# Side-chain replacements in a minibinder against a sulfur carrier subunit

A lone phenylalanine is the only aromatic residue in the site studied here, on the molybdopterin synthase sulfur carrier subunit from Betaproteobacteria. It lies on a helix, in a surface that also includes charged side chains and loops.

Target sequence: MTFNFSGSLLRFVGYRRQLAYDASTLGNALNALFADYPELRELLMDQDFAFRRTMRLAINSEVIRGDISRPLTPNDSVEIMTAISGG

Starting binder, 85 residues: PLDFKKYRKELLKRVEKSYLESIKNGDSEDEFLDNTLNVFFKFKKEQEGILKKASEIEREKFKEFKGDVREELFLEYQLKFLRAQ

This is the structural model for those sequences.
Amino acid sequence: MTFNFSGSLLRFVGYRRQLAYDASTLGNALNALFADYPELRELLMDQDFAFRRTMRLAINSEVIRGDISRPLTPNDSVEIMTAISGG
Amino acid sequence: PLDFKKYRKELLKRVEKSYLESIKNGDSEDEFLDNTLNVFFKFKKEQEGILKKASEIEREKFKEFKGDVREELFLEYQLKFLRAQ
Repeated sequence: MTFNFSGSLLRFVGYRRQLAYDASTLGNALNALFADYPELRELLMDQDFAFRRTMRLAINSEVIRGDISRPLTPNDSVEIMTAISGG
Repeated sequence: PLDFKKYRKELLKRVEKSYLESIKNGDSEDEFLDNTLNVFFKFKKEQEGILKKASEIEREKFKEFKGDVREELFLEYQLKFLRAQ
């Protein structure tokens, strides 16, 4: 699966627009991501491991409501966005 | 390049002031968020009349820049707020 980043989030992922992980659930993918980029965990998740109100995730361009047990396939693309970006 | 640095400098000043007030008042994360979004909204309304002279291309570039600045400042001050709790 692949994470995609843009905008001001890039500084928290070493300016990598795409990061690939071998994970079968969203939660496992996020844990692998946060092992590499701990500050991103702080921005994205609260202390109960729930998504903060200011963050949006989309799987294959469909916005999701943060079910971390959701299965992923090798071709899945997860986009991480802020709800604040906009003209 | 119109006012790009001036835009960021002024918005930063307002966001920092709002952050400091939220810390002083003991605001919740939700209150901090709502206060910051209100700063962005008010500043956007003030800016709507300024770009009348600029070309369409320059206006589009400046709109992208403004969005990027708001996102940047929010993420920075969200981290500051969370770490102050």

All structures were computed, and every gain or loss is a prediction, with no affinity measured. Each variant was built on the baseline, the best design up to that point. The first baseline was the starting binder, which could not be placed confidently on the target.

## R83Y

Replacing R83 with tyrosine, in the binder's helix 3, left predicted affinity about the same. The new ring only grazed target E39, and there was no reliable starting pose for comparison. The baseline kept its arginine.

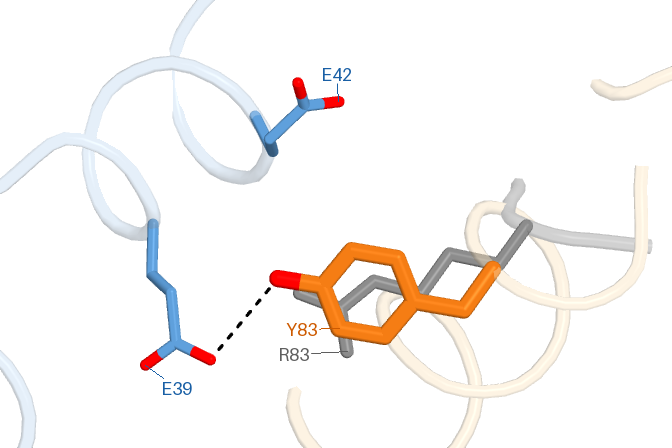
R83Y is shown beside target E39 and E42, with the old side chain gray, the new one orange and target residues blue. The close-ups each come from a single predicted structure, whose polar contacts are dashed; a bond that most other predictions lack is treated as absent in the text.

## L33I and F74L

Pairing L33I in helix 2 with F74L in helix 3 gave a predicted loss. Both replacements were hydrophobic, although the second removed an aromatic ring. Neither design had a dependable binding geometry, so contacts could not explain the result.

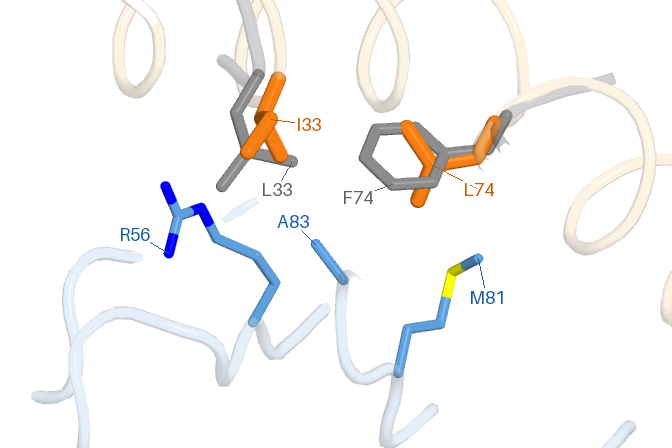
L33I and F74L appear with target R56, M81 and A83, the old binder laid onto the new pose.

## L33I

With L33I alone, the modelled interface improved. A credible pose emerged, with binder I33 against T54 in a target loop. Isoleucine branches closer to the backbone than leucine, a shape that may have fitted the threonine better. The comparison also implicated F74L in the preceding loss. This variant became the baseline.

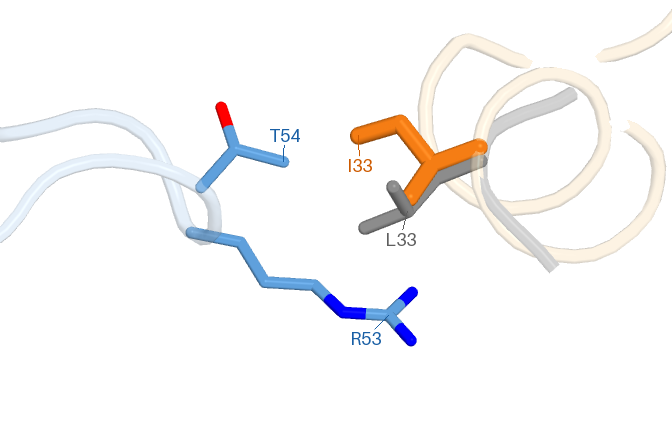
L33I is shown with target R53 and T54.

## R70K and E72R

Predicted affinity fell when R70K and E72R were combined in helix 3. Lysine, like arginine before it, only brushed the target's tail from I84 onward. Binder E72 had a backbone-mediated hydrogen bond with target S8, whereas R72 merely skimmed that serine. Losing this bond may have outweighed new packing between binder I33 and target R53, although neither replacement was tested alone.

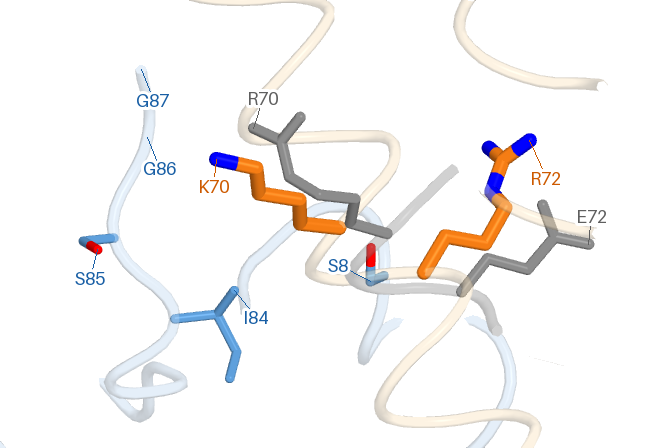
R70K and E72R are drawn with target S8 and the tail from I84 to G87.

## E29I

The single replacement E29I, in helix 2, produced a large predicted loss. Binder E29 had rested against target R52 and formed a salt bridge with it. Isoleucine has no charge to offer an arginine, and the variant could no longer be placed reliably. The ion pair probably helped to position the helix.

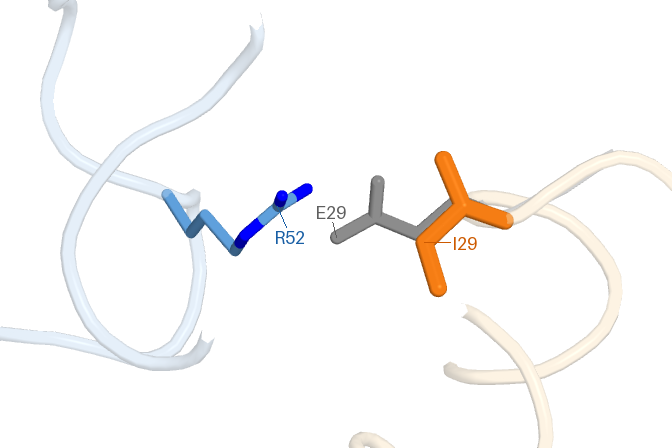
E29I is shown near target R52, with the variant laid onto the earlier pose.

## R70N, E71L and L82F

The modelled interface deteriorated sharply with R70N, E71L and L82F, all in helix 3, and no trustworthy pose remained. Binder R70 had been peripheral, and binder L82 had leaned on target R52. Binder E71, however, had hydrogen-bonded to target S8, including its backbone, and to target T82. A leucine side chain cannot make those bonds, so E71L was the likeliest cause of the three.

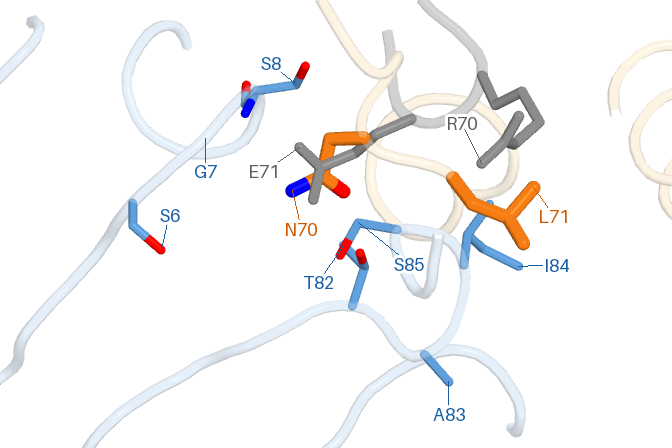
E71L and R70N are laid onto the earlier pose, near target S8, T82 and I84.

## E29P and I33L

For E29P with I33L, the predicted effect was strongly negative. The baseline's salt bridge to target R52 and packing on target T54 gave way to an uncertain placement. Proline removed the charge and could also have distorted helix 2, while I33L undid the earlier gain. Either might have been enough.

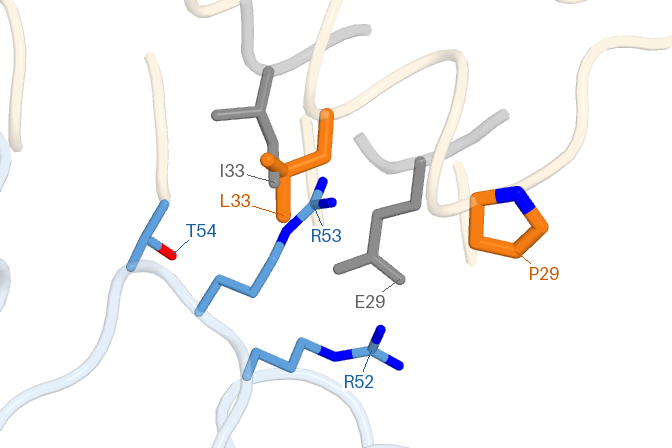
I33L and E29P are shown with target R52, R53 and T54.

## R70E and Q78L

Together, R70E and Q78L brought a predicted gain. Binder position 70 still made only glancing contact with the target's tail. Further along helix 3, Q78 had hydrogen-bonded to target T54, whereas L78 packed against L43 on a target helix.

Elsewhere, binder I33 gained packing on target R53 and binder L37 on target I84, while binder L75 left target T82. Better hydrophobic burial was a plausible explanation, but the charge reversal at 70 could also have contributed. Both replacements entered the baseline.

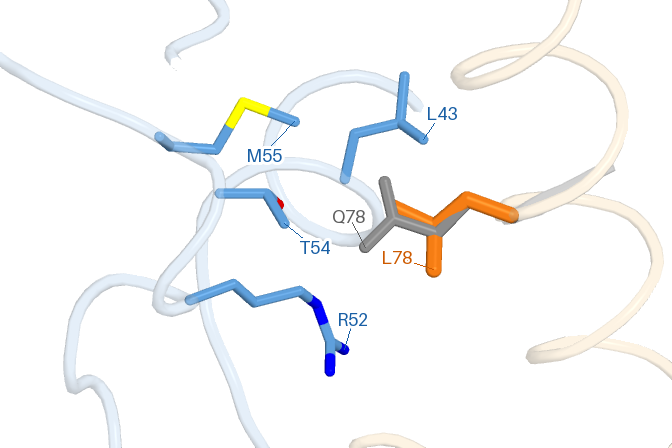
Q78L is drawn with target L43, R52, T54 and M55.

## P1N, F74Y and A84S

A large predicted loss followed P1N, F74Y and A84S. Binder positions 1, in a loop, and 84, in helix 3, had no consistent target contact before or after. Binder F74 had packed on target T54 and I84. In a different overall pose, Y74 hydrogen-bonded to the backbone of target T54 and lay against target T82 and A83. Gaining a hydrogen bond did not guarantee a better interface.

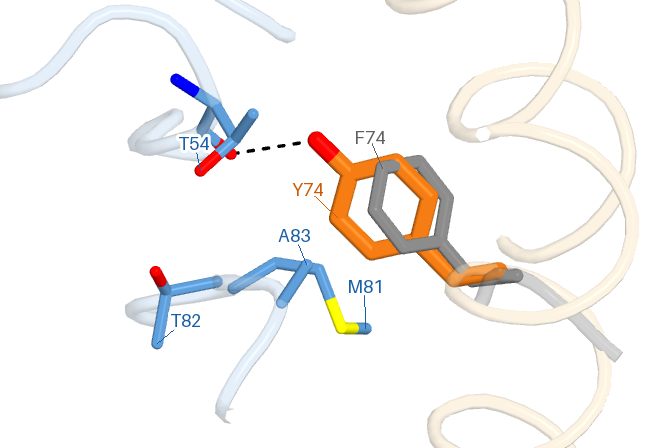
F74Y appears with target T54, M81, T82 and A83, the old binder laid onto the new pose.

## F74Y and A84S

Predicted affinity also fell steeply with just F74Y and A84S, so P1N was not needed for a loss. No reliable pose took the place of the one with binder F74 on target T54 and I84. The added hydroxyl might have fitted poorly here, or serine, a weaker helix former than alanine, might have unsettled helix 3. This pair could not distinguish the two.

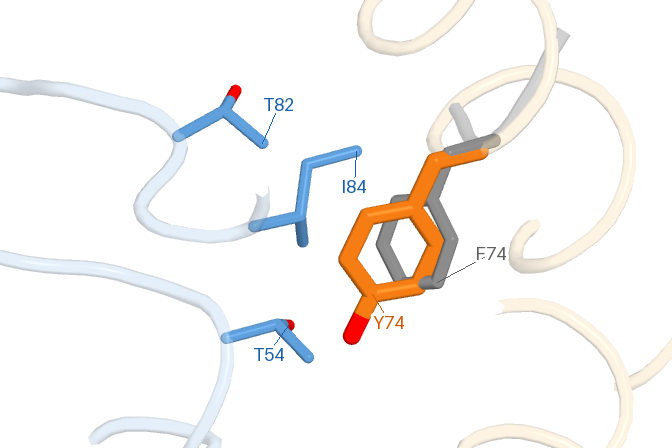
F74Y is laid onto the earlier pose beside target T54, T82 and I84.

## F74S

On its own, F74S caused a large predicted loss and left the binder without a convincing pose. Serine is far too small to span target T54 and I84 as the ring had done. This suggested that binder position 74 needed nonpolar bulk.

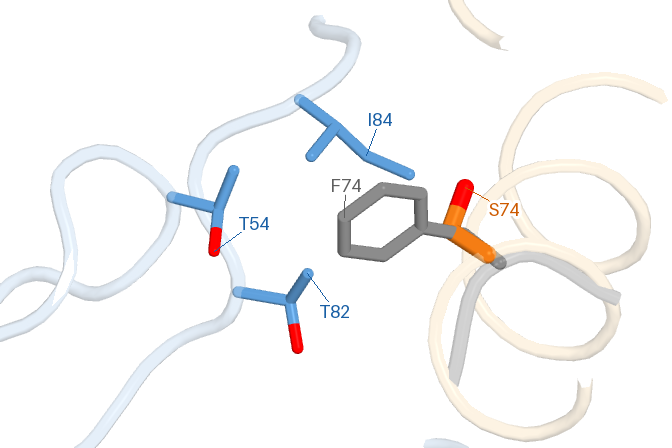
F74S is laid onto the earlier pose with target T54, T82 and I84.

## I33Q and F74V

The predicted effect of I33Q with F74V was negative. Binder Q33 kept the packing on target R53 and T54, and added hydrogen bonds to both backbones and to the threonine side chain. Binder V74 still reached target T54 and I84, but binder L37 lost its contact with that isoleucine. The smaller valine may have filled the space less well, and the new bonds may not have repaid the cost of stripping water from glutamine.

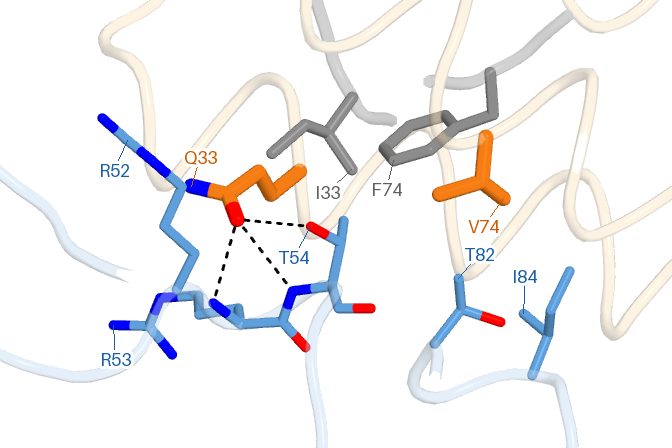
I33Q and F74V are shown with target R52, R53, T54, T82 and I84.

## I33F and K66F

Introducing I33F and K66F made the modelled interface deteriorate greatly. Binder F33 touched the same target residues as isoleucine had, R53 and T54. In helix 3, K66 had grazed target G87, and F66 found no lasting partner.

Binder L37 lost target I84, while binder E70 gained it and binder L75 regained target T82. The bulkier ring at 33 may have shifted the helices, but these contacts did not clearly account for so large a loss.

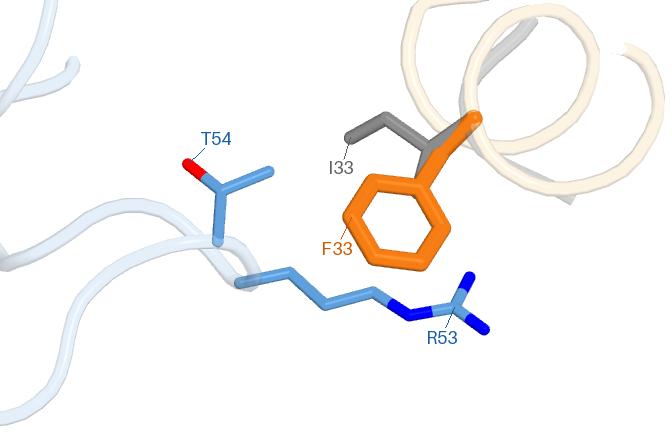
I33F is drawn with target R53 and T54.

## K66L, F74Y and R83H

Predicted affinity rose substantially with K66L, F74Y and R83H. Binder L66 gave up lysine's faint contact with target G87. Binder Y74 preserved the packing on target T54 and I84, extended it to target T82 and hydrogen-bonded to T54. Binder H83 exchanged arginine's salt bridges with target E39 and E42 for a hydrogen bond to E42.

New packing joined binder F40 to target I84, binder L75 to target L43, and binder L79 to target F12. Meanwhile, binder I33 left target R53 and T54, and binder D30 lost its salt bridge with R53.

The binder seemed to have settled more closely onto the hydrophobic patch. Because F74Y had also appeared in two large losses, its value probably depended on the accompanying replacements, and none could be credited alone. All three were carried forward.

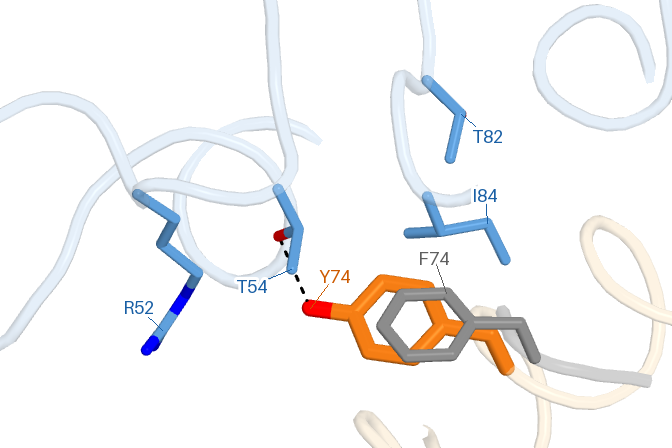
F74Y is shown with target R52, T54, T82 and I84.

## E71S and L75G

Shortening two helix 3 side chains through E71S and L75G led to a large predicted loss, with no dependable pose. Binder E71 had hydrogen-bonded to target T82 and the S8 backbone, which serine was probably too short to reach. Binder L75 had nestled among target S8, L9, F12 and L43. Glycine would leave that space empty and tends to destabilize helices.

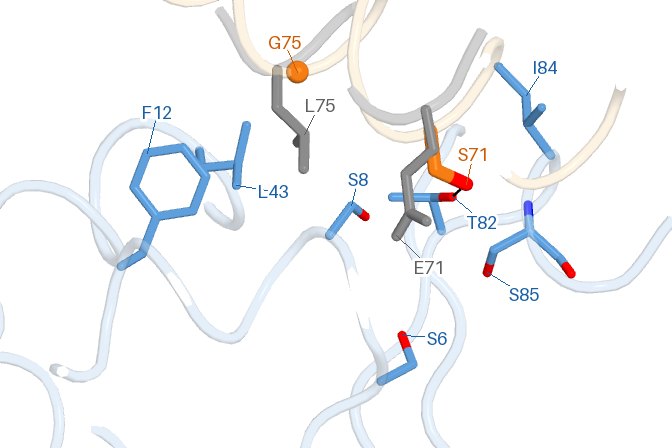
E71S and L75G are drawn with target residues including S8, F12, L43 and T82.

## K44H, E71Q and L75Y

With K44H, E71Q and L75Y, predicted affinity dropped sharply. Binder position 44, in helix 2, only skimmed the target's tail with either side chain. Binder Q71 hydrogen-bonded to target S8 but lacked glutamate's bonds to the S8 backbone and T82. Binder Y75 kept leucine's partners and added packing and a hydrogen bond with target T82.

Elsewhere, binder D30 and E72 lost their backbone-mediated bonds with target R53 and S8, respectively, and binder L79 left target E42. The larger ring may have wedged the surfaces apart, or the neutral amide may have been a poorer anchor.

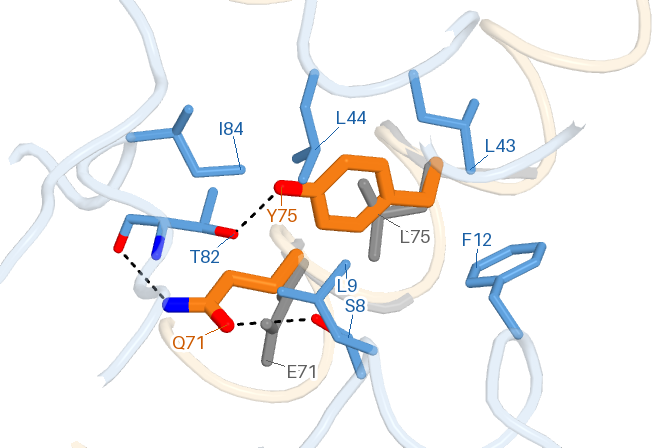
L75Y and E71Q are shown with target residues including S8, L9, F12, L43 and T82.

## E70W, E72S and Y74L

Combining E70W, E72S and Y74L had a strongly negative predicted effect, and the placement became uncertain. Tryptophan added bulk where binder E70 had just brushed target I84 and S85. Serine replaced binder E72, which had hydrogen-bonded with target S8. Leucine removed the ring and hydroxyl with which binder Y74 had engaged target T54, T82 and I84. That last change echoed the earlier losses with smaller residues at 74, though it was not isolated.

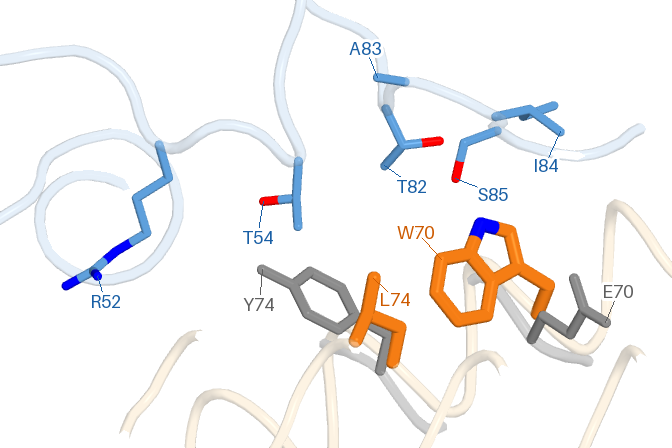
Y74L and E70W appear with target residues including T54, T82, I84 and S85.

## What the predictions favor

The best design was the K66L, F74Y and R83H variant, which also carried L33I, R70E and Q78L. It had a confidently modelled interface and showed a large predicted gain over the start.

Final binder: PLDFKKYRKELLKRVEKSYLESIKNGDSEDEFIDNTLNVFFKFKKEQEGILKKASEIEREKFKEFLGDVEEELYLEYLLKFLHAQ

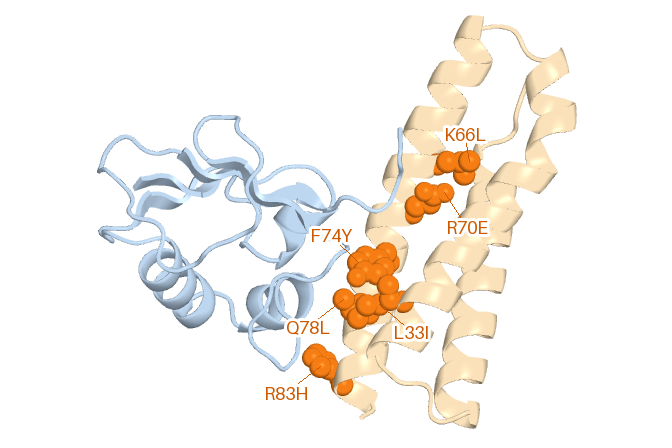
The final complex is shown with the target pale blue, the binder pale orange and side chains that differ from the start as orange spheres.

The predictions favored a hydrophobic face on helix 3, with binder L75, L78 and L79 covering the patch formed by target L9, F12 and L43. Position 74 was best served by an aromatic ring against target T54 and I84, with tyrosine succeeding in only one combination. From helix 2, binder L37 and F40 also covered target I84. Isoleucine at binder 33 helped establish a pose, although it later lost its packing.

Polar contacts surrounded this core. Acidic binder residues 29 and 34 paired with target R52 and R53, and binder D30 made a backbone-mediated bond with R53. Binder E71 bridged target S8 and T82, binder E72 also engaged S8, and binder H83 hydrogen-bonded to target E42.

The modelled results argued most directly against removing the charge at binder 29 or shrinking the ring at 74. With less certainty, since the replacements came in groups, they also disfavored changing E71 or E72, putting glycine or tyrosine at 75, and adding polar groups or aromatic bulk at 33.